# Mutating a nanobody against a Burkholderiales response regulator

The starting design was a 122-residue nanobody, modelled against the helices and exposed strand of a response regulator from Burkholderiales. Computation supplied every structure here, and every verdict on whether binding rose, fell or held; nothing was measured.

Target sequence: MSTPISPSEPALRVGVVEDDMASRDTFVAMIGAQPDLALAMVAASCTEALDLLPQAPMDVLLVDLGLPDGSGLDVIRAARVQWPDCGILVSTIFGDEDHVLRSIEAGAMGYLLKDVSAAELAQEIRSLHAGGSPISPMVARKILARAAASLLPA

Starting nanobody: QVQLVETGGGLVQAGGSLRLSCAASGNVSNINTMGWYRQAPGKQRELVAAITSQGPTFYADSVQGRFTISRDNAKNAVYLQMNSLTPEDTAVYFCNAIILTGGSGGLAQHYWGQGTQVTVSS

A model of the two together, with the target as the first chain:
Amino acid sequence: MSTPISPSEPALRVGVVEDDMASRDTFVAMIGAQPDLALAMVAASCTEALDLLPQAPMDVLLVDLGLPDGSGLDVIRAARVQWPDCGILVSTIFGDEDHVLRSIEAGAMGYLLKDVSAAELAQEIRSLHAGGSPISPMVARKILARAAASLLPA
Amino acid sequence: QVQLVETGGGLVQAGGSLRLSCAASGNVSNINTMGWYRQAPGKQRELVAAITSQGPTFYADSVQGRFTISRDNAKNAVYLQMNSLTPEDTAVYFCNAIILTGGSGGLAQHYWGQGTQVTVSS
Repeated sequence: MSTPISPSEPALRVGVVEDDMASRDTFVAMIGAQPDLALAMVAASCTEALDLLPQAPMDVLLVDLGLPDGSGLDVIRAARVQWPDCGILVSTIFGDEDHVLRSIEAGAMGYLLKDVSAAELAQEIRSLHAGGSPISPMVARKILARAAASLLPA
Repeated sequence: QVQLVETGGGLVQAGGSLRLSCAASGNVSNINTMGWYRQAPGKQRELVAAITSQGPTFYADSVQGRFTISRDNAKNAVYLQMNSLTPEDTAVYFCNAIILTGGSGGLAQHYWGQGTQVTVSS
């Protein structure tokens, strides 16, 4: 009989919402490779994510905005209501400007490119949980450009 | 529930080889990822190798090129071939499985074996 054995320190619970099977499996394996991270849920669609969220306490949610049956923004909003302390990390391709800004409005706190390494993913998750806002330079430029049109300094 | 049973550990001389096996039983239809971790005395548990249901494998840098993970889906088993062993490989090796309640998605459940000792003498 195998017994679930937690790490000696509490693991950060991570949810993954990603429609591409290869990317989804890669993120699952990358998170599982880290002793201080534990996978909480995996969803391939907006509908599946919304059904699972109430059952999956989590510390960080990795979400793709372009889901086949809806927007990752709806998932972000639901996660913020259900788990107010959950950090939201968006996975994206080359910092799609309009999606990035809408995700900030929905409550996203960090951004990573989908071609990230396992070590980089783990560091981004840890940074986000510690109160950071991990953002690639390309995405950061787009955020700063839009902030210049509003009150927020860079 | 899922049970994981490791075999194949033992004492081996530096430069030698060992093959670890882990068999999963119980409700095994939804195993997404299987892997091997190790913990040396006084150190944190670290990944050694993992293999996903879709085929990709992952290896710690310290074992790349020396260790090979493989999976037999018919037997729900995972294997770790360890070649060119060094004393730094001495540790308890744990089998791990990640099960998703919906197969390719769902709530994640993590299972660990009891561990098997590997000792590499110089």

Residues are numbered sequentially along each chain, not by an antibody scheme.

The nanobody's CDR3 lay along the target's strand, with G106 and A108 making backbone-to-backbone hydrogen bonds to target V42 and A40, and H110 bonding to the backbone of target L39. Binder L100 rested on target V42, and L107 on target L52, Q55 and A56.

Along a neighbouring helix, CDR2 placed Q54 against target M21 and F58 against target T26 and A29. Framework residues Y37 and L47 covered target A33, and Y37 also hydrogen-bonded to the backbone of target G32.

Each step mutated the incumbent, meaning the best design so far, and was compared with it.

## Step 1: Positions 54 and 106

Q to R at position 54, together with G to P at position 106, was likely a setback. The glutamine had touched target M21 and the glycine had bonded to target V42, but the variant could not be placed reliably. Proline lacks a backbone NH, which may matter, though either mutation could have been responsible.

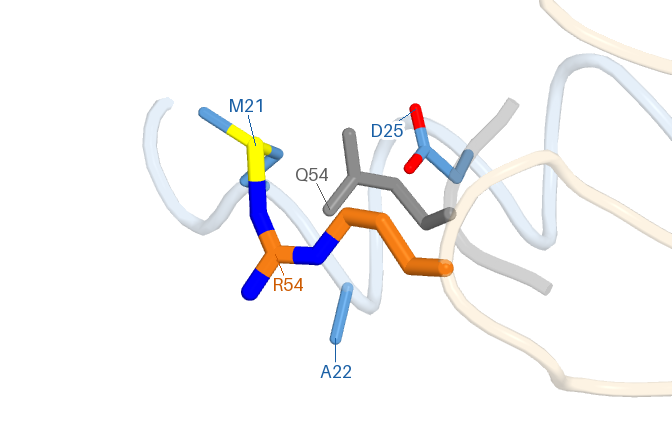
Q to R at position 54 near target M21, A22 and D25, with the old side chain gray, the new one orange and target residues blue. Each close-up shows one of several predicted models, with close polar atoms joined by dashes; a bond that most other predictions lack is treated as absent in the text.

## Step 2: Positions 106 and 107

The predicted effect of G to P at position 106 plus L to H at position 107 was detrimental. Both sites had contacted the target, one through its backbone and one through its side chain. No dependable binding arrangement emerged, and their effects could not be separated.

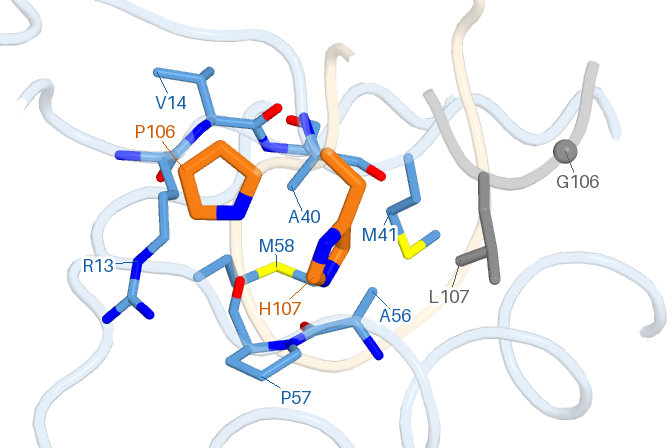
G to P at position 106 and L to H at position 107, overlaid on the earlier pose near target A40, M41 and A56.

## Step 3: Position 107

Between the incumbent and a variant with L to E at position 107, the incumbent was the better predicted binder. Leucine had lain against target L52, Q55 and A56. The variant's placement was uncertain, but a charge plausibly suits that largely nonpolar patch poorly.

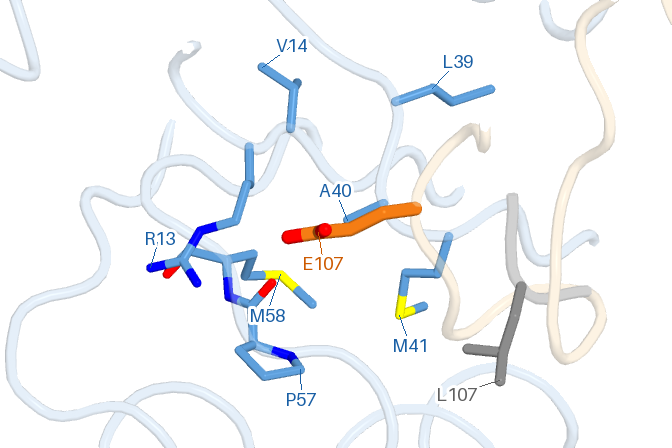
L to E at position 107, overlaid on the earlier pose near target R13, A40 and M41.

## Step 4: Positions 105 and 106

With G to N at position 105 and G to S at position 106, computed binding went down. G105 had only grazed target V42 and E48, while G106 bonded to V42. The new interface was unresolved; losing two glycines may have restricted the loop's shape.

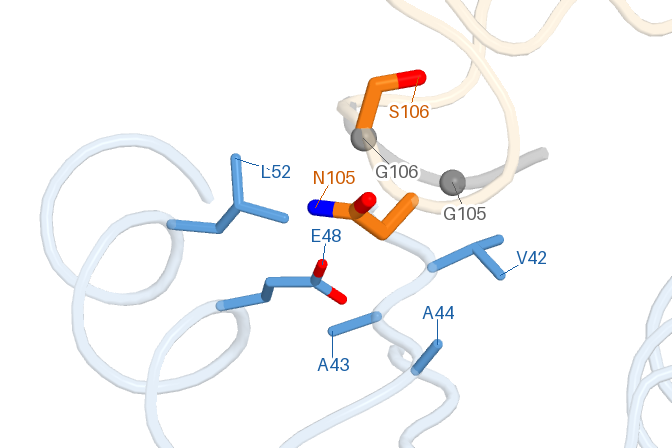
G to N at position 105 and G to S at position 106, beside target V42, E48 and L52.

## Step 5: Positions 98 and 107

Compared with the incumbent, the binder carrying I to P at position 98 and L to P at position 107 lost predicted affinity. I98 had brushed target G32 and L39, and L107 sat between the two strand-pairing residues. Either proline could have distorted CDR3, but no trustworthy structure showed how.

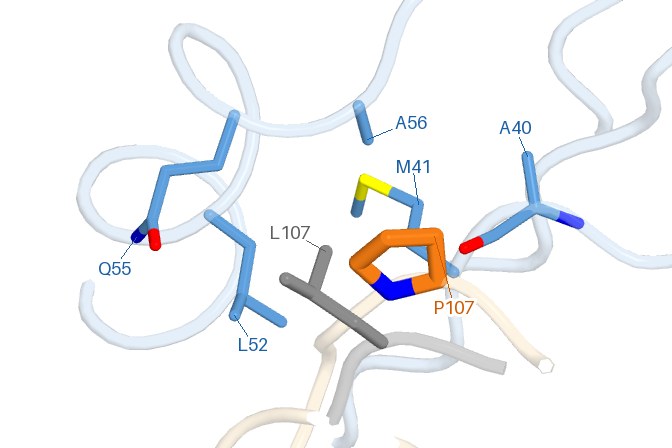
L to P at position 107, overlaid on the earlier pose near target L52, Q55 and A56.

## Step 6: Positions 107 and 110

L to R at position 107 with H to S at position 110 was likely a change for the worse. The pair replaced both the leucine against target L52 and the histidine that bonded to target L39. With the variant's position unclear, neither could be singled out.

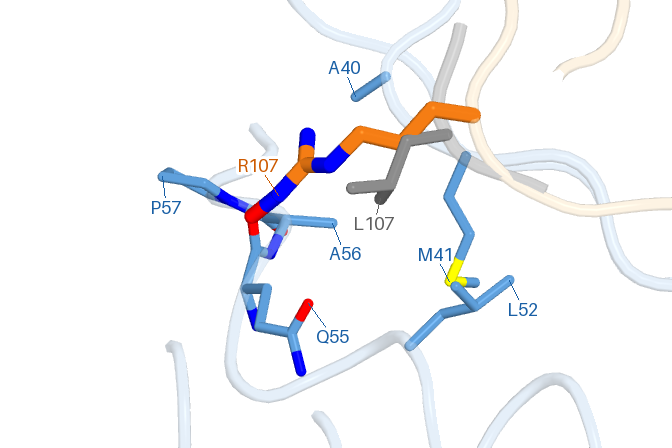
L to R at position 107, near target L52, Q55 and A56.

## Step 7: Position 106

G to F at position 106 had an unfavorable effect on modelled binding. This time the glycine paired with target V42 was changed alone, and no convincing complex formed. The site may lack room for a side chain, or need a backbone shape that favors glycine.

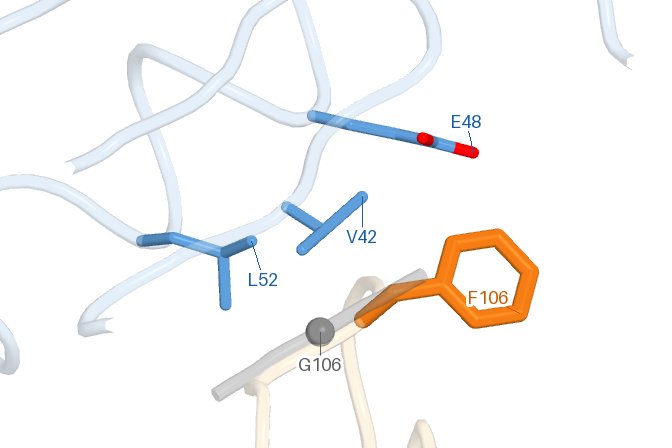
G to F at position 106, beside target V42, E48 and L52.

## Step 8: Positions 52 and 102

Set against the incumbent, the variant with T to S at position 52 and G to R at position 102 was the better predicted binder. The serine, like the threonine, only skimmed target D25 and A29. G102 had made no consistent contact, whereas R102 formed a salt bridge with target D51 and leaned on target L52.

Arginine's long stem and charged tip suit such neighbours, making it the likelier contributor, though it was never tested alone. Both mutations were carried forward.

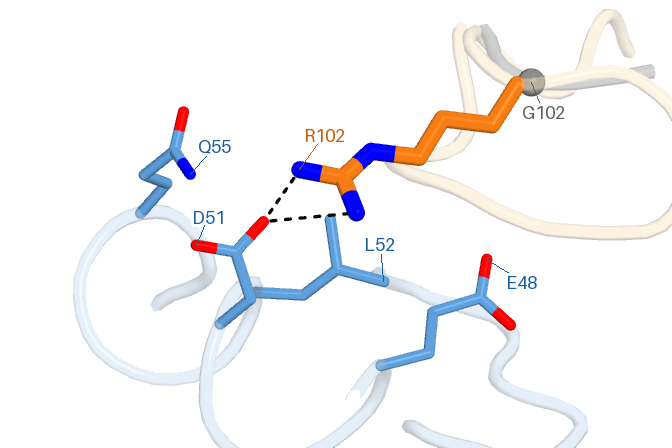
G to R at position 102, near target E48, D51, L52 and Q55.

## Step 9: Position 108

With A to M at position 108, predicted binding fell sharply. Alanine had nestled against target L39 and A40 while pairing with the A40 backbone. The variant had no reliable fit, perhaps because a longer side chain held the strands apart.

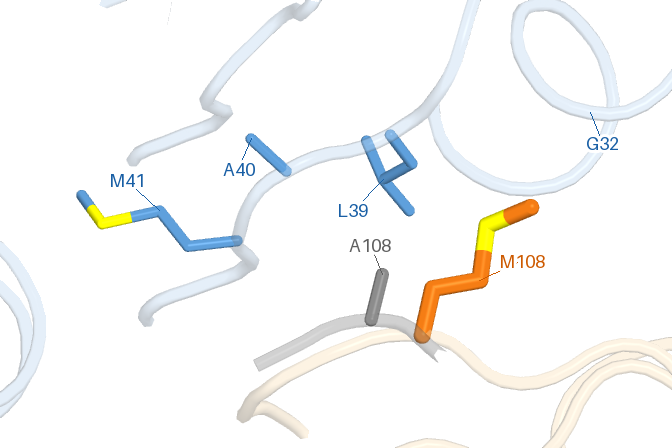
A to M at position 108, near target L39, A40 and M41.

## Step 10: Position 106

The binder carrying G to L at position 106 showed a large loss of computed affinity. As with phenylalanine, its placement was doubtful, reinforcing the idea that pairing with target V42 depends on glycine's size or flexibility.

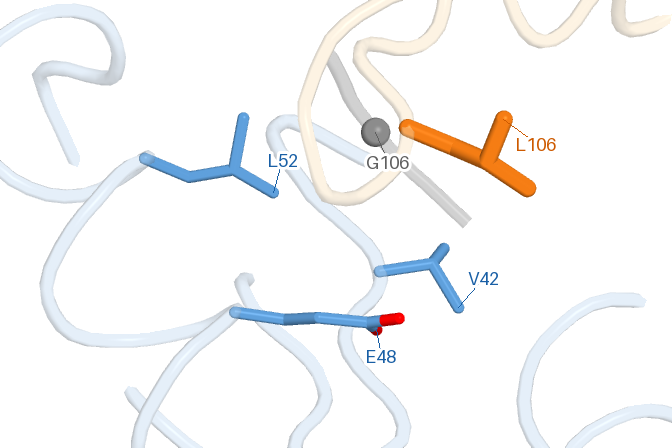
G to L at position 106, beside target V42, E48 and L52.

## Step 11: Position 56

P to R at position 56 was likely a major improvement. Proline had made no lasting contact, but arginine hydrogen-bonded to target T26. Binder S52 and S53 also gained hydrogen bonds to target D25, and binder T33 settled against target A29.

Removing proline may have let CDR2 sit closer, while arginine added reach and positive charge near an acidic residue. This variant became the incumbent.

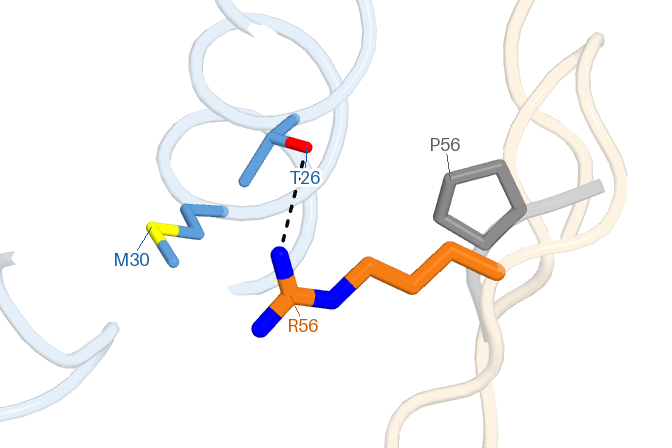
P to R at position 56, near target T26 and M30.

## Step 12: Position 32

The predicted effect of N to Y at position 32 was favorable. This CDR1 asparagine had hardly reached target D25 and V28; tyrosine hydrogen-bonded to the first and packed against the second, as suits a ring tipped with a hydroxyl.

Elsewhere, binder Y37, Q44 and S52 gained packing on target G32, P35 and D25, respectively. Binder T33 lost its contact with target A29, and S53 and Q54 lost theirs with D25. The tyrosine was kept.

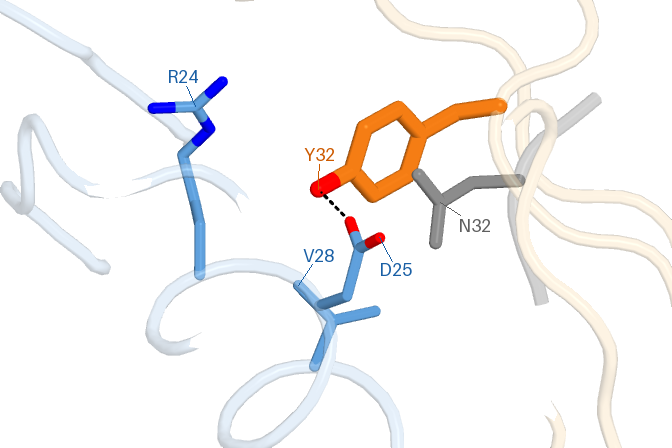
N to Y at position 32, near target R24, D25 and V28.

## Step 13: Position 108

The incumbent was a far better predicted binder than the variant with A to Y at position 108. No credible arrangement was found. Like methionine, tyrosine was probably too bulky for alanine's place against target L39 and A40.

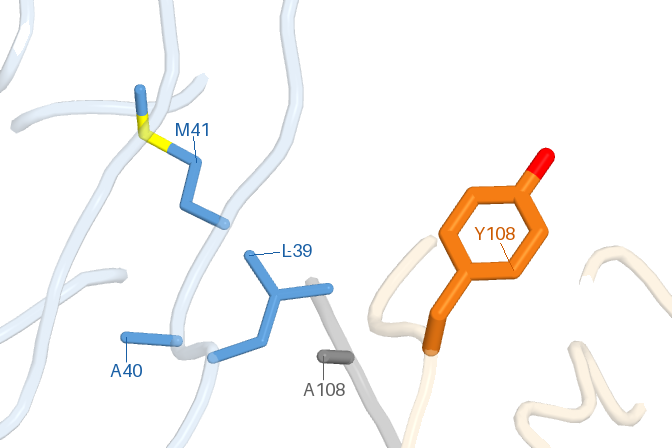
A to Y at position 108, overlaid on the earlier pose near target L39, A40 and M41.

## Step 14: Position 98

With I to N at position 98, modelled binding dropped steeply. Isoleucine had by now packed on target L39, while asparagine made no stable contact. Binder Y32 lost its bond to target D25, and Y37 and Q44 lost packing. Binder Y32 and F58 found other contacts, suggesting that the nanobody shifted without this nonpolar support.

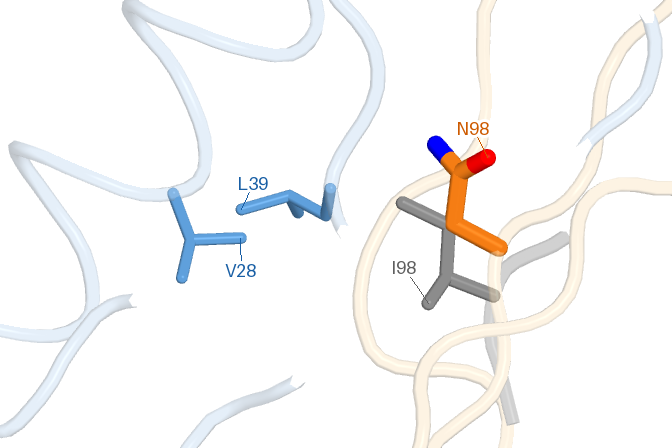
I to N at position 98, near target V28 and L39.

## Step 15: Position 107

The binder carrying L to V at position 107 showed essentially no change in predicted affinity, so the incumbent stayed. Valine kept the contact with target Q55 but not those with L52 and A56. Given the glutamate result, being nonpolar may matter more here than reach.

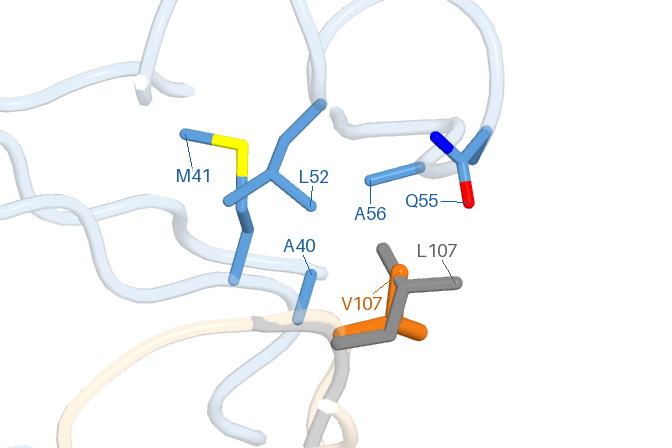
L to V at position 107, near target L52, Q55 and A56.

## Step 16: Positions 32 and 106

Y to F at position 32 with G to I at position 106 was likely a severe setback. The pair removed the hydroxyl available to target D25 and the glycine facing target V42, leaving the complex poorly defined. Since other replacements at 106 had hurt alone, this did not establish the hydroxyl's value.

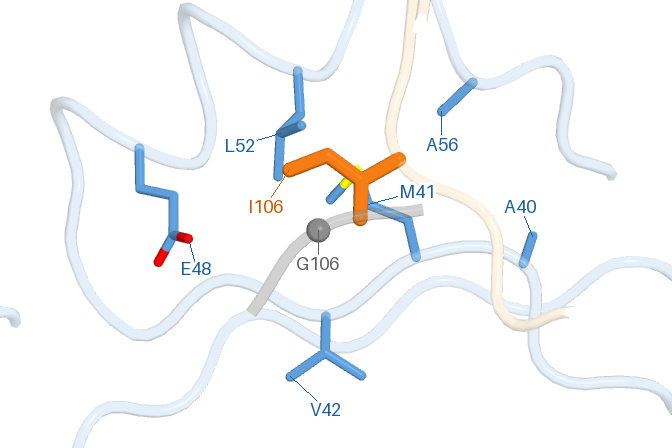
G to I at position 106, overlaid on the earlier pose near target M41, V42 and L52.

## Step 17: Positions 104 and 106

The computed effect of S to R at position 104 plus G to T at position 106 was strongly detrimental. S104 had only lightly touched target R24 and V42. The variant's position was indeterminate, and losing G106 again obscured whatever the arginine did.

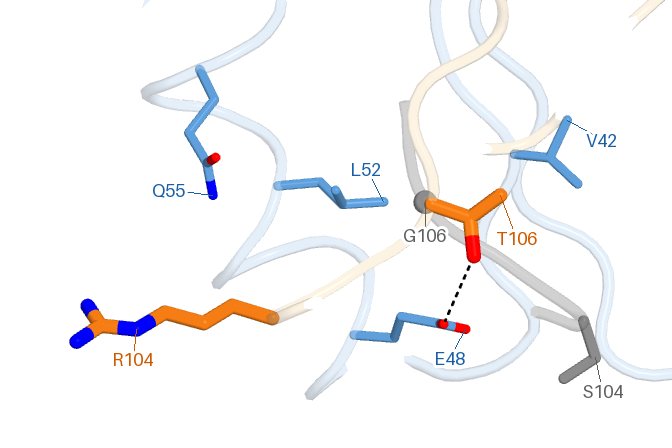
S to R at position 104 and G to T at position 106, near target V42, E48 and L52.

## Step 18: Position 58

Between the incumbent and the variant with F to M at position 58, predictions favored the incumbent. Phenylalanine had spanned target D25, T26 and A29, while methionine touched A29 and M30. Binder Y37 and Q44 also lost packing, so the flat ring may have helped seat the nanobody.

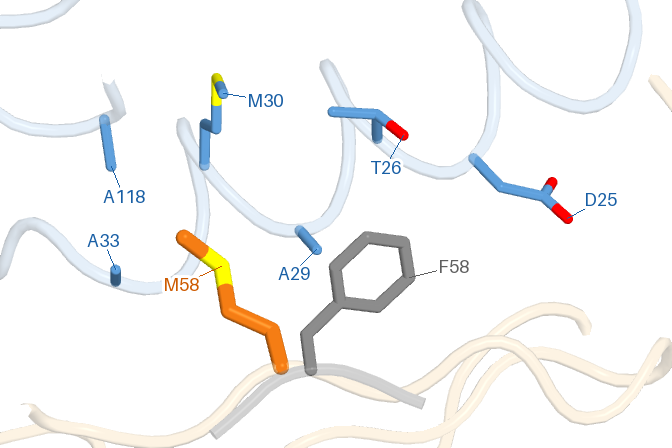
F to M at position 58, near target D25, T26, A29 and M30.

## The final design

The best design came from step 12 and was predicted to bind far better than the start. It carried four new residues: Y32, S52, R56 and R102. In its confidently modelled final complex, R56 formed a salt bridge with target D25 and packed on target A22, rather than bonding to T26 as first seen.

Final nanobody: QVQLVETGGGLVQAGGSLRLSCAASGNVSNIYTMGWYRQAPGKQRELVAAISSQGRTFYADSVQGRFTISRDNAKNAVYLQMNSLTPEDTAVYFCNAIILTRGSGGLAQHYWGQGTQVTVSS

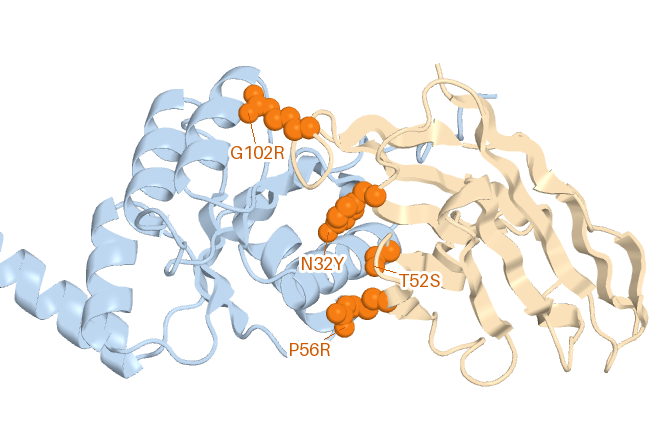
The final complex, with the target pale blue, the binder pale orange and side chains that differ from the start as orange spheres.

## What this target wants

The predictions favor a CDR3 that pairs closely with the target's strand, using glycine at binder position 106 and a small residue, alanine, at 108. Around that pairing, they favor nonpolar side chains: isoleucine at 98 against target L39, and leucine or valine at 107. Binder L100 and H110 also contact the strand, but neither was tested alone.

On the helices, they favor long side chains that reach acidic residues: tyrosine at binder position 32 and arginine at 56 around target D25, and probably arginine at 102 for target D51. Phenylalanine at 58 supplies a flat cover for target T26 and A29.

They argue against replacing the binder's G106, enlarging A108, putting a polar residue at 98 or a charge at 107, and trading the ring at 58 for methionine.